User: The target is the halobacterial output domain-containing protein from Halobacteria.

Target sequence: MPESPHDRSNAGPQAYRTDGYSMISTRVVLVIADETGTEIDALPTLYETINPEALDQLVESATDRAVSVTFEYYNHRITVTGDGEIDVRPV

Starting nanobody, numbered sequentially along the chain: QVQLVESGGGLVQAEGSLRLSCLVSGDISEDYVLGWYRQAPGKQREFVARILDERFIKYADSVRGRFTISKDNSKKTLYLQMGSLQPEDTAVYYCRLTSIKIYWGQGTQVTVSS

Folding the sequences together gives this model.
């Protein structure tokens, strides 16, 4: 199915996310930036911890909570489930 | 440039309700988190609630069950519905936007009288 015409990015297709949500790897970084009050450019890059494309592909291929990934990023334990939920806890 | 303007503050009696609004203006093409923070006299600014979208919402324990955060993307407006207000909720409430940079509004005063 073709995606919404509101996809304005030339950086590559997010054609399969018609609900308007950004990729999960972007959401993880945003949530940590917000939680810690740290601007994104002052955070370590996510790929120092986990491959963001692999995380995105895992969540895109999963549609429920049966799949989850837990990792540590910027002194927080992060759990991402296949339905796109993100849980963030201080380490 | 991104600007945040809060409104809806005022004086309310204990157990009352208020709805705060935060209008987001300016040009931003990246994803962002919107949040509410508050600062009572003589205290540090503290987290109240944040929203990325309806699936990514968090509340401070002190307000869970009493406050509801929401947003209307078409109006570029963040809301905070505050219910069961108590005198300890008295503070200046600030809107914050988190993206590559962090932006703050100027704040709106909420005063809850006993």
């Amino acid at each position: 199915m073709p995606e919404s015409p509101h996809d304005r990015s030339n950086a590559g297709p997010q054609a399969y996310r018609t609900d308007g949500y950004s990729m999960i790897s972007t959401r993880v970084v945003l949530v940590i930036a917000d939680e810690t009050g740290t601007e994104i450019d002052a955070l370590p890059t996510l790929y120092e911890t986990i491959n963001p494309e692999a995380l995105d592909q895992l969540v895109e291929s999963a549609t429920d909570r049966a799949v989850s990934v837990t990792f540590e990023y910027y002194n927080h334990r992060i759990t991402v489930t296949g339905d796109g939920e993100i849980d963030v806890r201080p380490v | 440039q991104v600007q945040l303007v809060e409104s809806g503050g005022g004086l309310v009696q204990a157990e009352g309700s208020l709805r705060l609004s935060c209008l987001v203006s300016g040009d931003i093409s990246e994803d962002y988190v919107l949040g509410w923070y508050r600062q009572a006299p003589g205290k540090q600014r503290e987290f109240v609630a944040r929203i990325l979208d309806e699936r990514f919402i968090k509340y401070a324990d002190s307000v869970r069950g009493r406050f509801t955060i929401s947003k209307d993307n078409s109006k570029k407006t963040l809301y905070l519905q505050m219910g069961s207000l108590q005198p300890e909720d008295t503070a200046v409430y600030y809107c914050r936007l988190t993206s590559i940079k962090i932006y703050w509004g100027q704040g709106t005063q909420v005063t809850v009288s006993s």

The structures and outcomes here all come from computation, and none is a measurement.

Is T to D at position 98 likely to make the binder stickier toward the target?

Expert: No, likely far less sticky. In CDR3, T98 rests against target A33 and D34 and hydrogen-bonds to D34. The mutant has no reliable pose, plausibly because D98 puts a negative charge beside that acid.

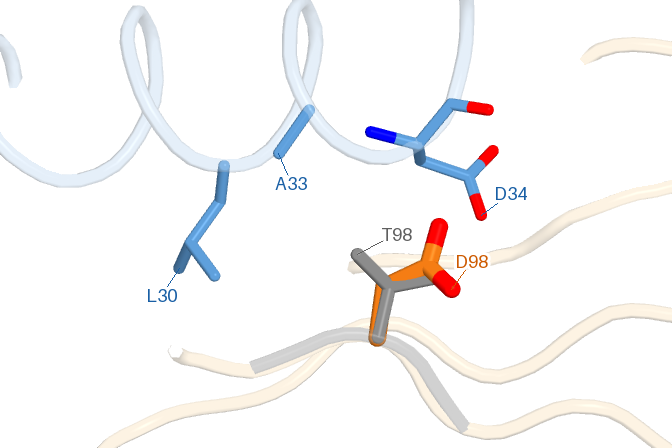
T to D at position 98, overlaid on the earlier pose near target L30, A33 and D34, with the old side chain gray, the new orange and the target blue. Here and below, any dashes link polar atoms that lie close in one sampled model; the description keeps to bonds found in a majority of the models.

User: What consequence do L to D at position 52 and K to Y at position 101 have for binding?

Expert: Predicted binding becomes much weaker. L52 in CDR2 leans on target R27, while K101 in CDR3 forms salt bridges with target E39 and D41. No dependable pose remains, and either the lost hydrophobic packing or the lost positive charge could be responsible.

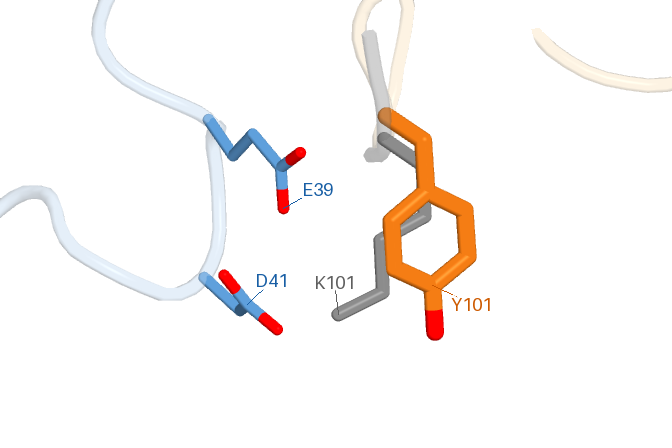
K to Y at position 101, with target E39 and D41.

User: Is the binder worse than the incumbent, the best design so far, after R to H at position 50 and D to L at position 53?

Expert: Yes, it is predicted to bind worse. These CDR2 residues give up salt bridges to target D34 and R27, respectively. In a shifted pose, H50 hydrogen-bonds to D34 and L53 touches target S22, R27 and L30, apparently too little compensation. The edits' effects cannot be separated.

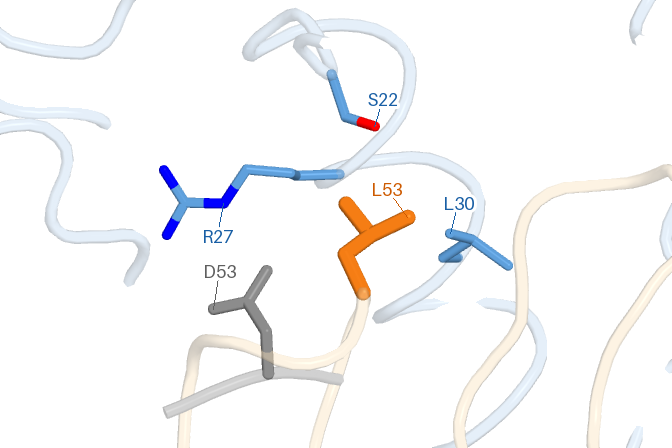
D to L at position 53, with the old binder overlaid on the new pose near target S22, R27 and L30.

User: Quick sanity check on I to Q at position 102: gain, loss, or wash?

Expert: A large predicted loss. I102 in CDR3 lies along target loop residues G37, T38 and E39, its backbone bonded to E39. Q102 keeps only G37 and bonds to the target's A33 backbone instead, while binder K58 and K101 lose their salt bridges. A polar side chain seems to seat this loop poorly.

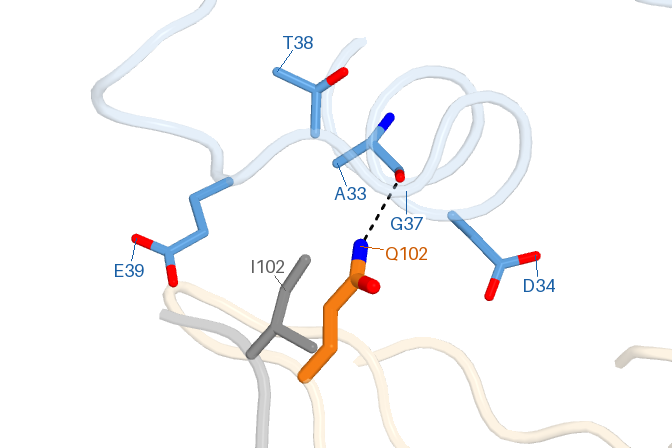
I to Q at position 102, with target A33, G37, T38 and E39.

User: Do R to W at position 55 and T to P at position 98 improve recognition of the target?

Expert: No, predicted recognition worsens sharply, leaving no credible pose. R55 in CDR2 normally contacts target Y21 and the D83 backbone. Proline removes T98's hydroxyl and constrains the backbone, but the bulky tryptophan could also be to blame.

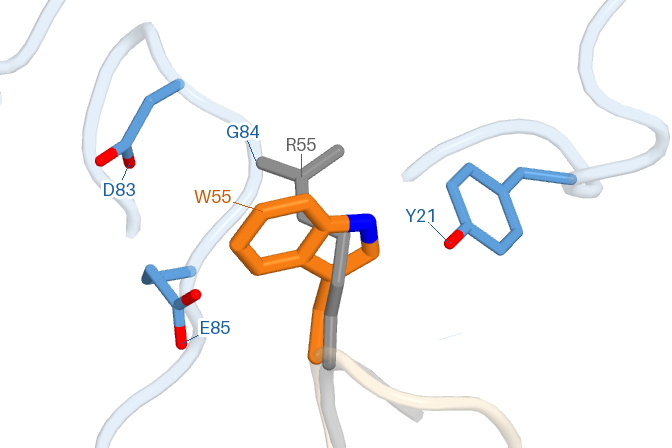
R to W at position 55, overlaid on the earlier pose near target Y21, D83 and E85.

User: Would you expect I to F at position 102 to help the binder engage the target?

Expert: No, it should hinder engagement. F102 still covers target G37 through E39 and reaches A33, but its backbone bond to E39 goes. So do binder I100's backbone bond to target I40 and K101's salt bridge to E39. The ring probably pushes CDR3 out of alignment.

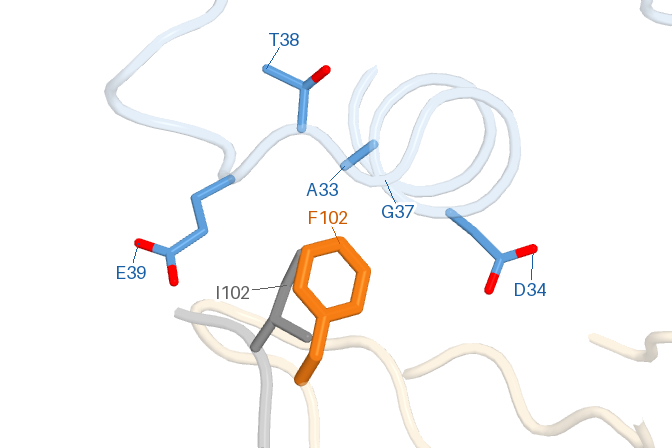
I to F at position 102, with target A33, G37, T38 and E39.

User: Are D to Q at position 31 and R to Y at position 96 likely to make the binder stickier?

Expert: No, likely far less sticky, with no trustworthy pose. D31 in CDR1 hydrogen-bonds to target S22, and R96 in CDR3 holds target D34 by both charge and backbone. Tyrosine cannot replace that salt bridge, though neither edit is tried alone.

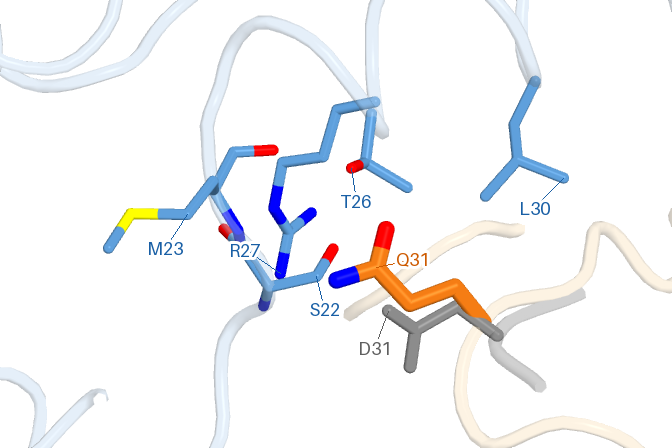
D to Q at position 31, overlaid on the earlier pose near target S22, T26 and R27.

User: What does V to I at position 33 do to binding?

Expert: Predicted binding becomes stronger, and this mutant becomes the incumbent. In CDR1, I33 keeps valine's contacts with target L30 and D34 and adds V31. The extra methylene probably fills space against this hydrophobic patch of helix.

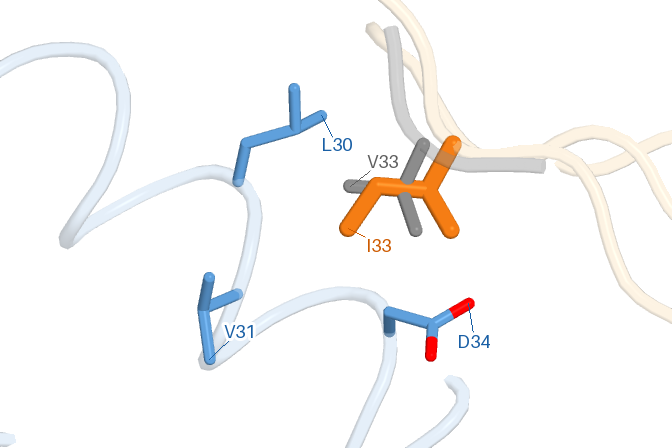
V to I at position 33, with target L30, V31 and D34.

User: Is the binder worse than the incumbent after S to G at position 99?

Expert: No, it is predicted to bind better, so G99 joins I33 in the incumbent. Either residue makes a backbone hydrogen bond from CDR3 to target I40, so contacts do not explain the gain. Glycine may ease the loop's turn.

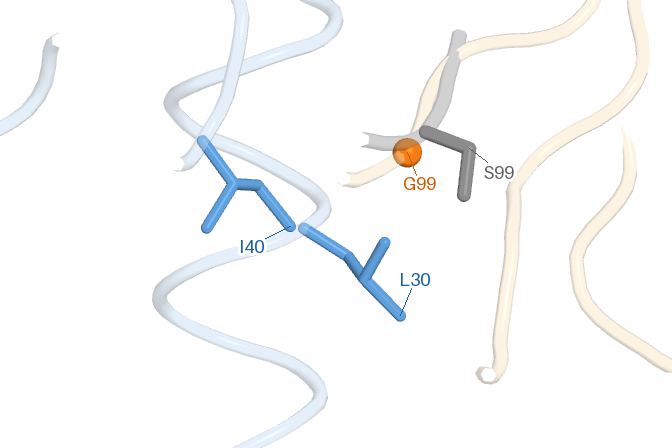
S to G at position 99, with target L30 and I40.

User: Gain, loss, or wash for I to T at position 28?

Expert: A predicted wash, so I28 stays. Neither side chain at this CDR1 position touches the target consistently.

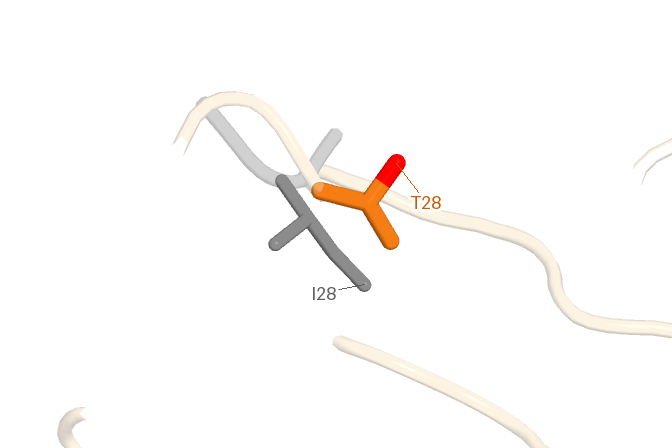
I to T at position 28, with no target residue near enough to draw.

User: Does T to I at position 98 improve recognition?

Expert: No, modelled recognition worsens. I98 contacts target A33, D34 and G37 but cannot hydrogen-bond to D34, and binder I100 loses its backbone bond to target I40. Together with the earlier mutants, this suggests the site suits a small, neutral hydrogen-bond donor.

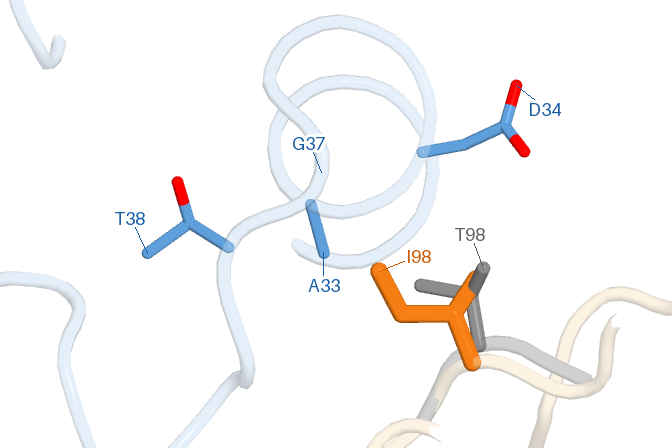
T to I at position 98, with target A33, D34 and G37.

User: Would you expect K to N at position 58 to help engagement?

Expert: No, predicted engagement seems unaffected, and K58 stays. N58 in CDR2 drops the salt bridge to target E35 and makes no lasting contact, so that pairing appears dispensable.

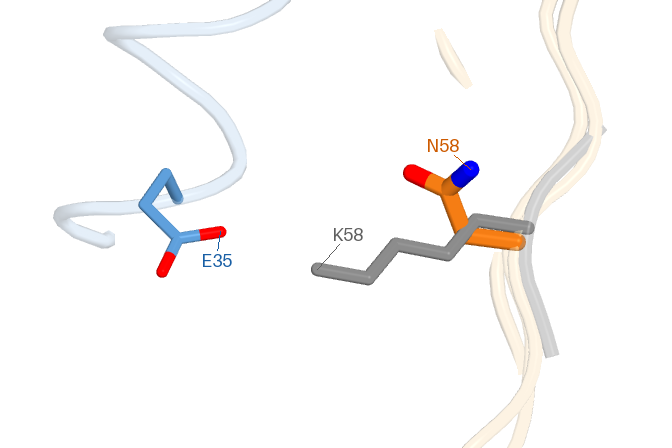
K to N at position 58, with target E35.

User: Is K to N at position 58 together with I to L at position 100 likely to make the binder stickier?

Expert: No, likely unchanged, so neither is kept. The bridge to target E35 goes again. L100 loses isoleucine's contact with target D41 but preserves the backbone bond to I40, which probably matters more than the side chain's shape.

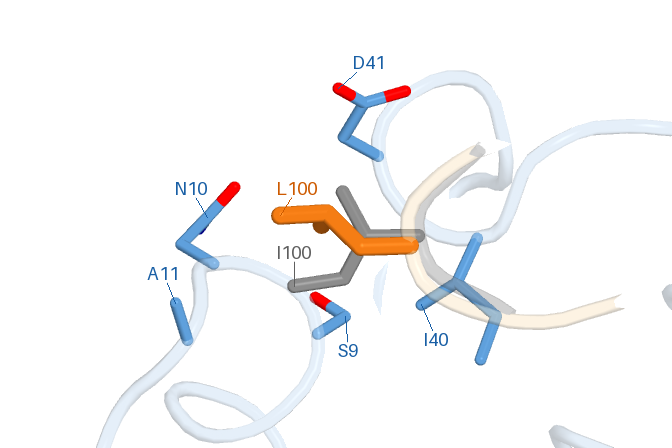
I to L at position 100, with target I40 and D41.

User: What consequence does I to V at position 102 have for binding?

Expert: Predicted binding becomes weaker. V102 keeps its contact and backbone bond with target E39 but no longer reaches G37 or T38. Valine seems too short where phenylalanine seems too bulky.

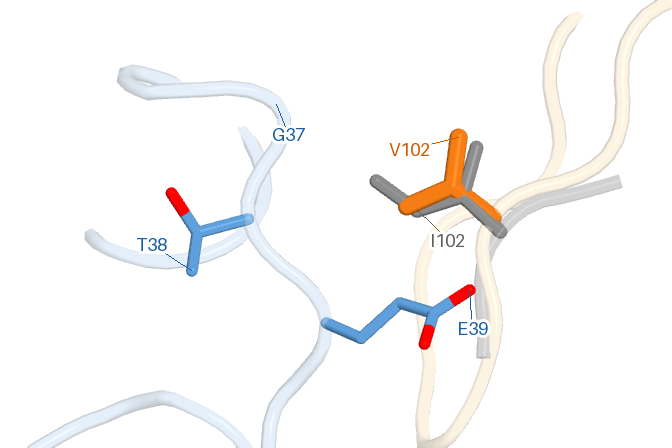
I to V at position 102, with target G37, T38 and E39.

User: Is the binder worse than the incumbent after L to Y at position 52?

Expert: Yes, it is predicted to bind worse. Y52 keeps leucine's contacts with target R27 and L30 and adds S22. Despite other new contacts, binder D53 loses its salt bridge to R27, and both D53 and E54 let go of target Y21. The ring may displace its CDR2 neighbors.

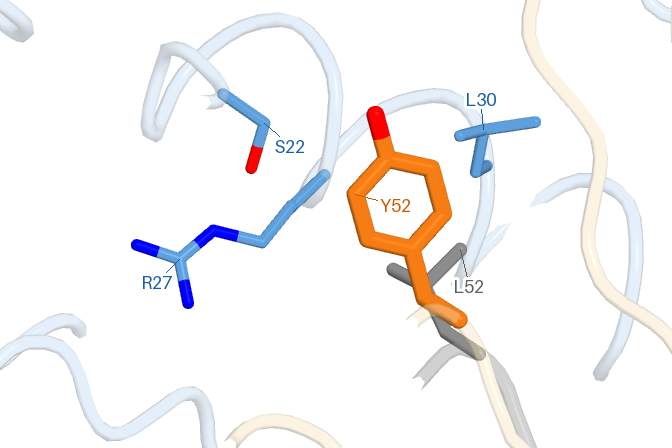
L to Y at position 52, with target S22, R27 and L30.

User: Quick check on S to D at position 29 with I to N at position 102: gain, loss, or wash?

Expert: A large predicted loss. D29 in CDR1 only grazes target P13, where serine makes no regular contact. N102 retains just its packing against target E39, and binder G99 and I100 lose their backbone bonds to target I40. The glutamine result makes N102 the likelier cause, though it is not isolated.

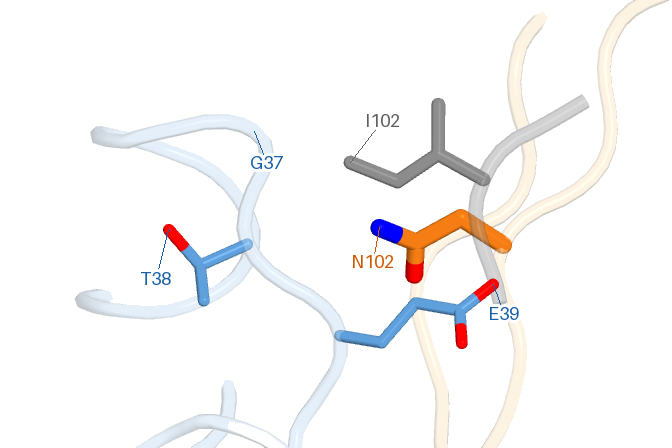
I to N at position 102, with target G37, T38 and E39.

User: Does E to D at position 30 improve recognition?

Expert: No, computed recognition is unaffected, and E30 stays. The edit shortens a CDR1 acid that has no persistent target contact at either length.

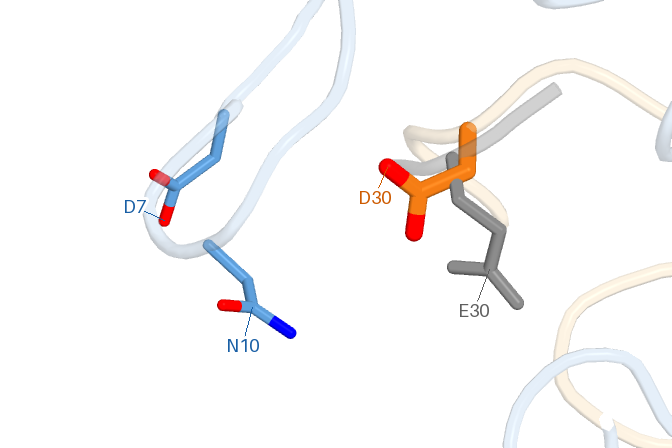
E to D at position 30, with target D7 and N10.

User: Would you expect S to G at position 29 and L to Q at position 52 to help engagement?

Expert: No, they should hinder it. Position 29 stays clear of the target. Q52 hydrogen-bonds to target S22 and R27 but loses L30, and binder R55 loses the incumbent's salt bridge to target D19. Polar bonds may be a poor trade for leucine's fit, although G29 could contribute.

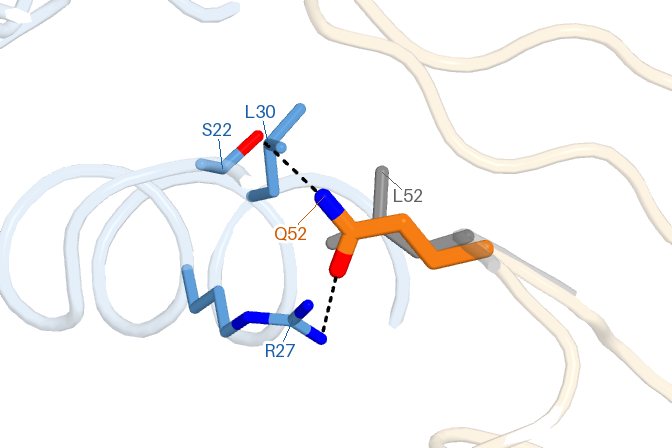
L to Q at position 52, with target S22, R27 and L30.

User: Are S to V at position 29 and F to L at position 56 likely to make the binder stickier?

Expert: Yes, likely stickier, and both enter the incumbent. V29, like serine, has no stable target contact. In CDR2, L56 keeps target V31 and trades I86 for R27. Binder Y37, in the framework, gains a hydrogen bond to target D34, and R50 now rests against target E35. The smaller leucine may let the binder settle closer, but neither edit can take sole credit.

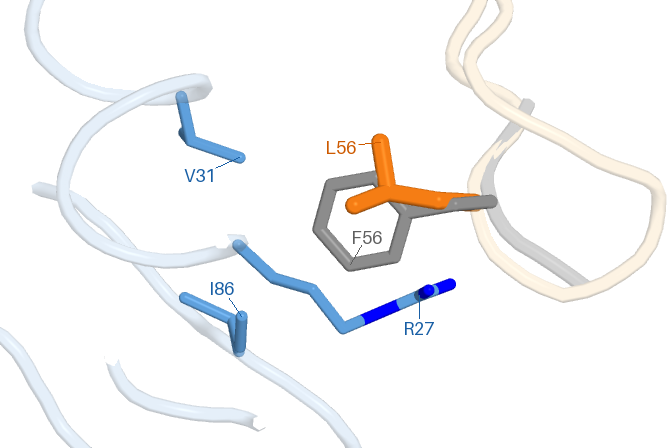
F to L at position 56, with target R27, V31 and I86.

User: Which design is best overall?

Expert: The one carrying V29, I33, L56 and G99, predicted to bind far better than the start, with a confidently modelled interface.

Its sequence is: QVQLVESGGGLVQAEGSLRLSCLVSGDIVEDYILGWYRQAPGKQREFVARILDERLIKYADSVRGRFTISKDNSKKTLYLQMGSLQPEDTAVYYCRLTGIKIYWGQGTQVTVSS

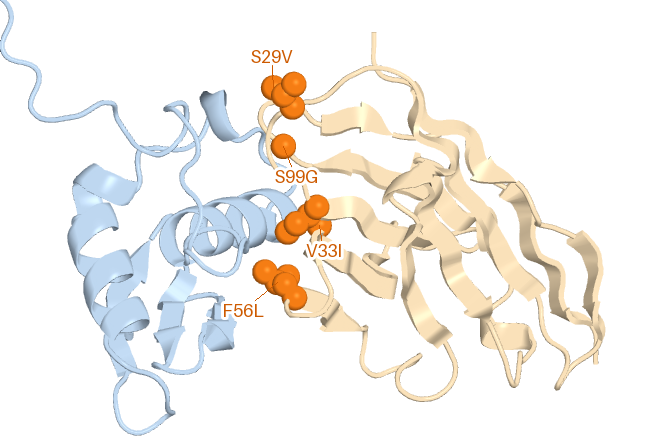
The final complex, with the target pale blue, the binder pale orange and the side chains that differ from the start as orange spheres.

User: What does this target want from a binder?

Expert: The predictions favor surrounding target D34 with positive charges and hydrogen-bond donors: binder R50, R96, Y37 and the small, neutral T98. Beside it, target R27, L30 and V31 suit medium aliphatic side chains, as in binder I33, L52 and L56.

Along the target loop from G37 to I40, they favor backbone pairing through binder G99, I100 and I102, with isoleucine the best fit tried at 102. Binder K101 pairs with target E39 and D41, D53 with R27, and R55 with D19, although none of these binder residues is edited alone. Binder positions 28, 30, 58 and 100 tolerate the edits tried.

The predictions argue against an acid or a larger hydrophobic residue at binder position 98, aromatic or polar replacements at 52 and 102, and shortening 102. New contacts appear to count for little when they disturb the salt bridges and backbone bonds around them.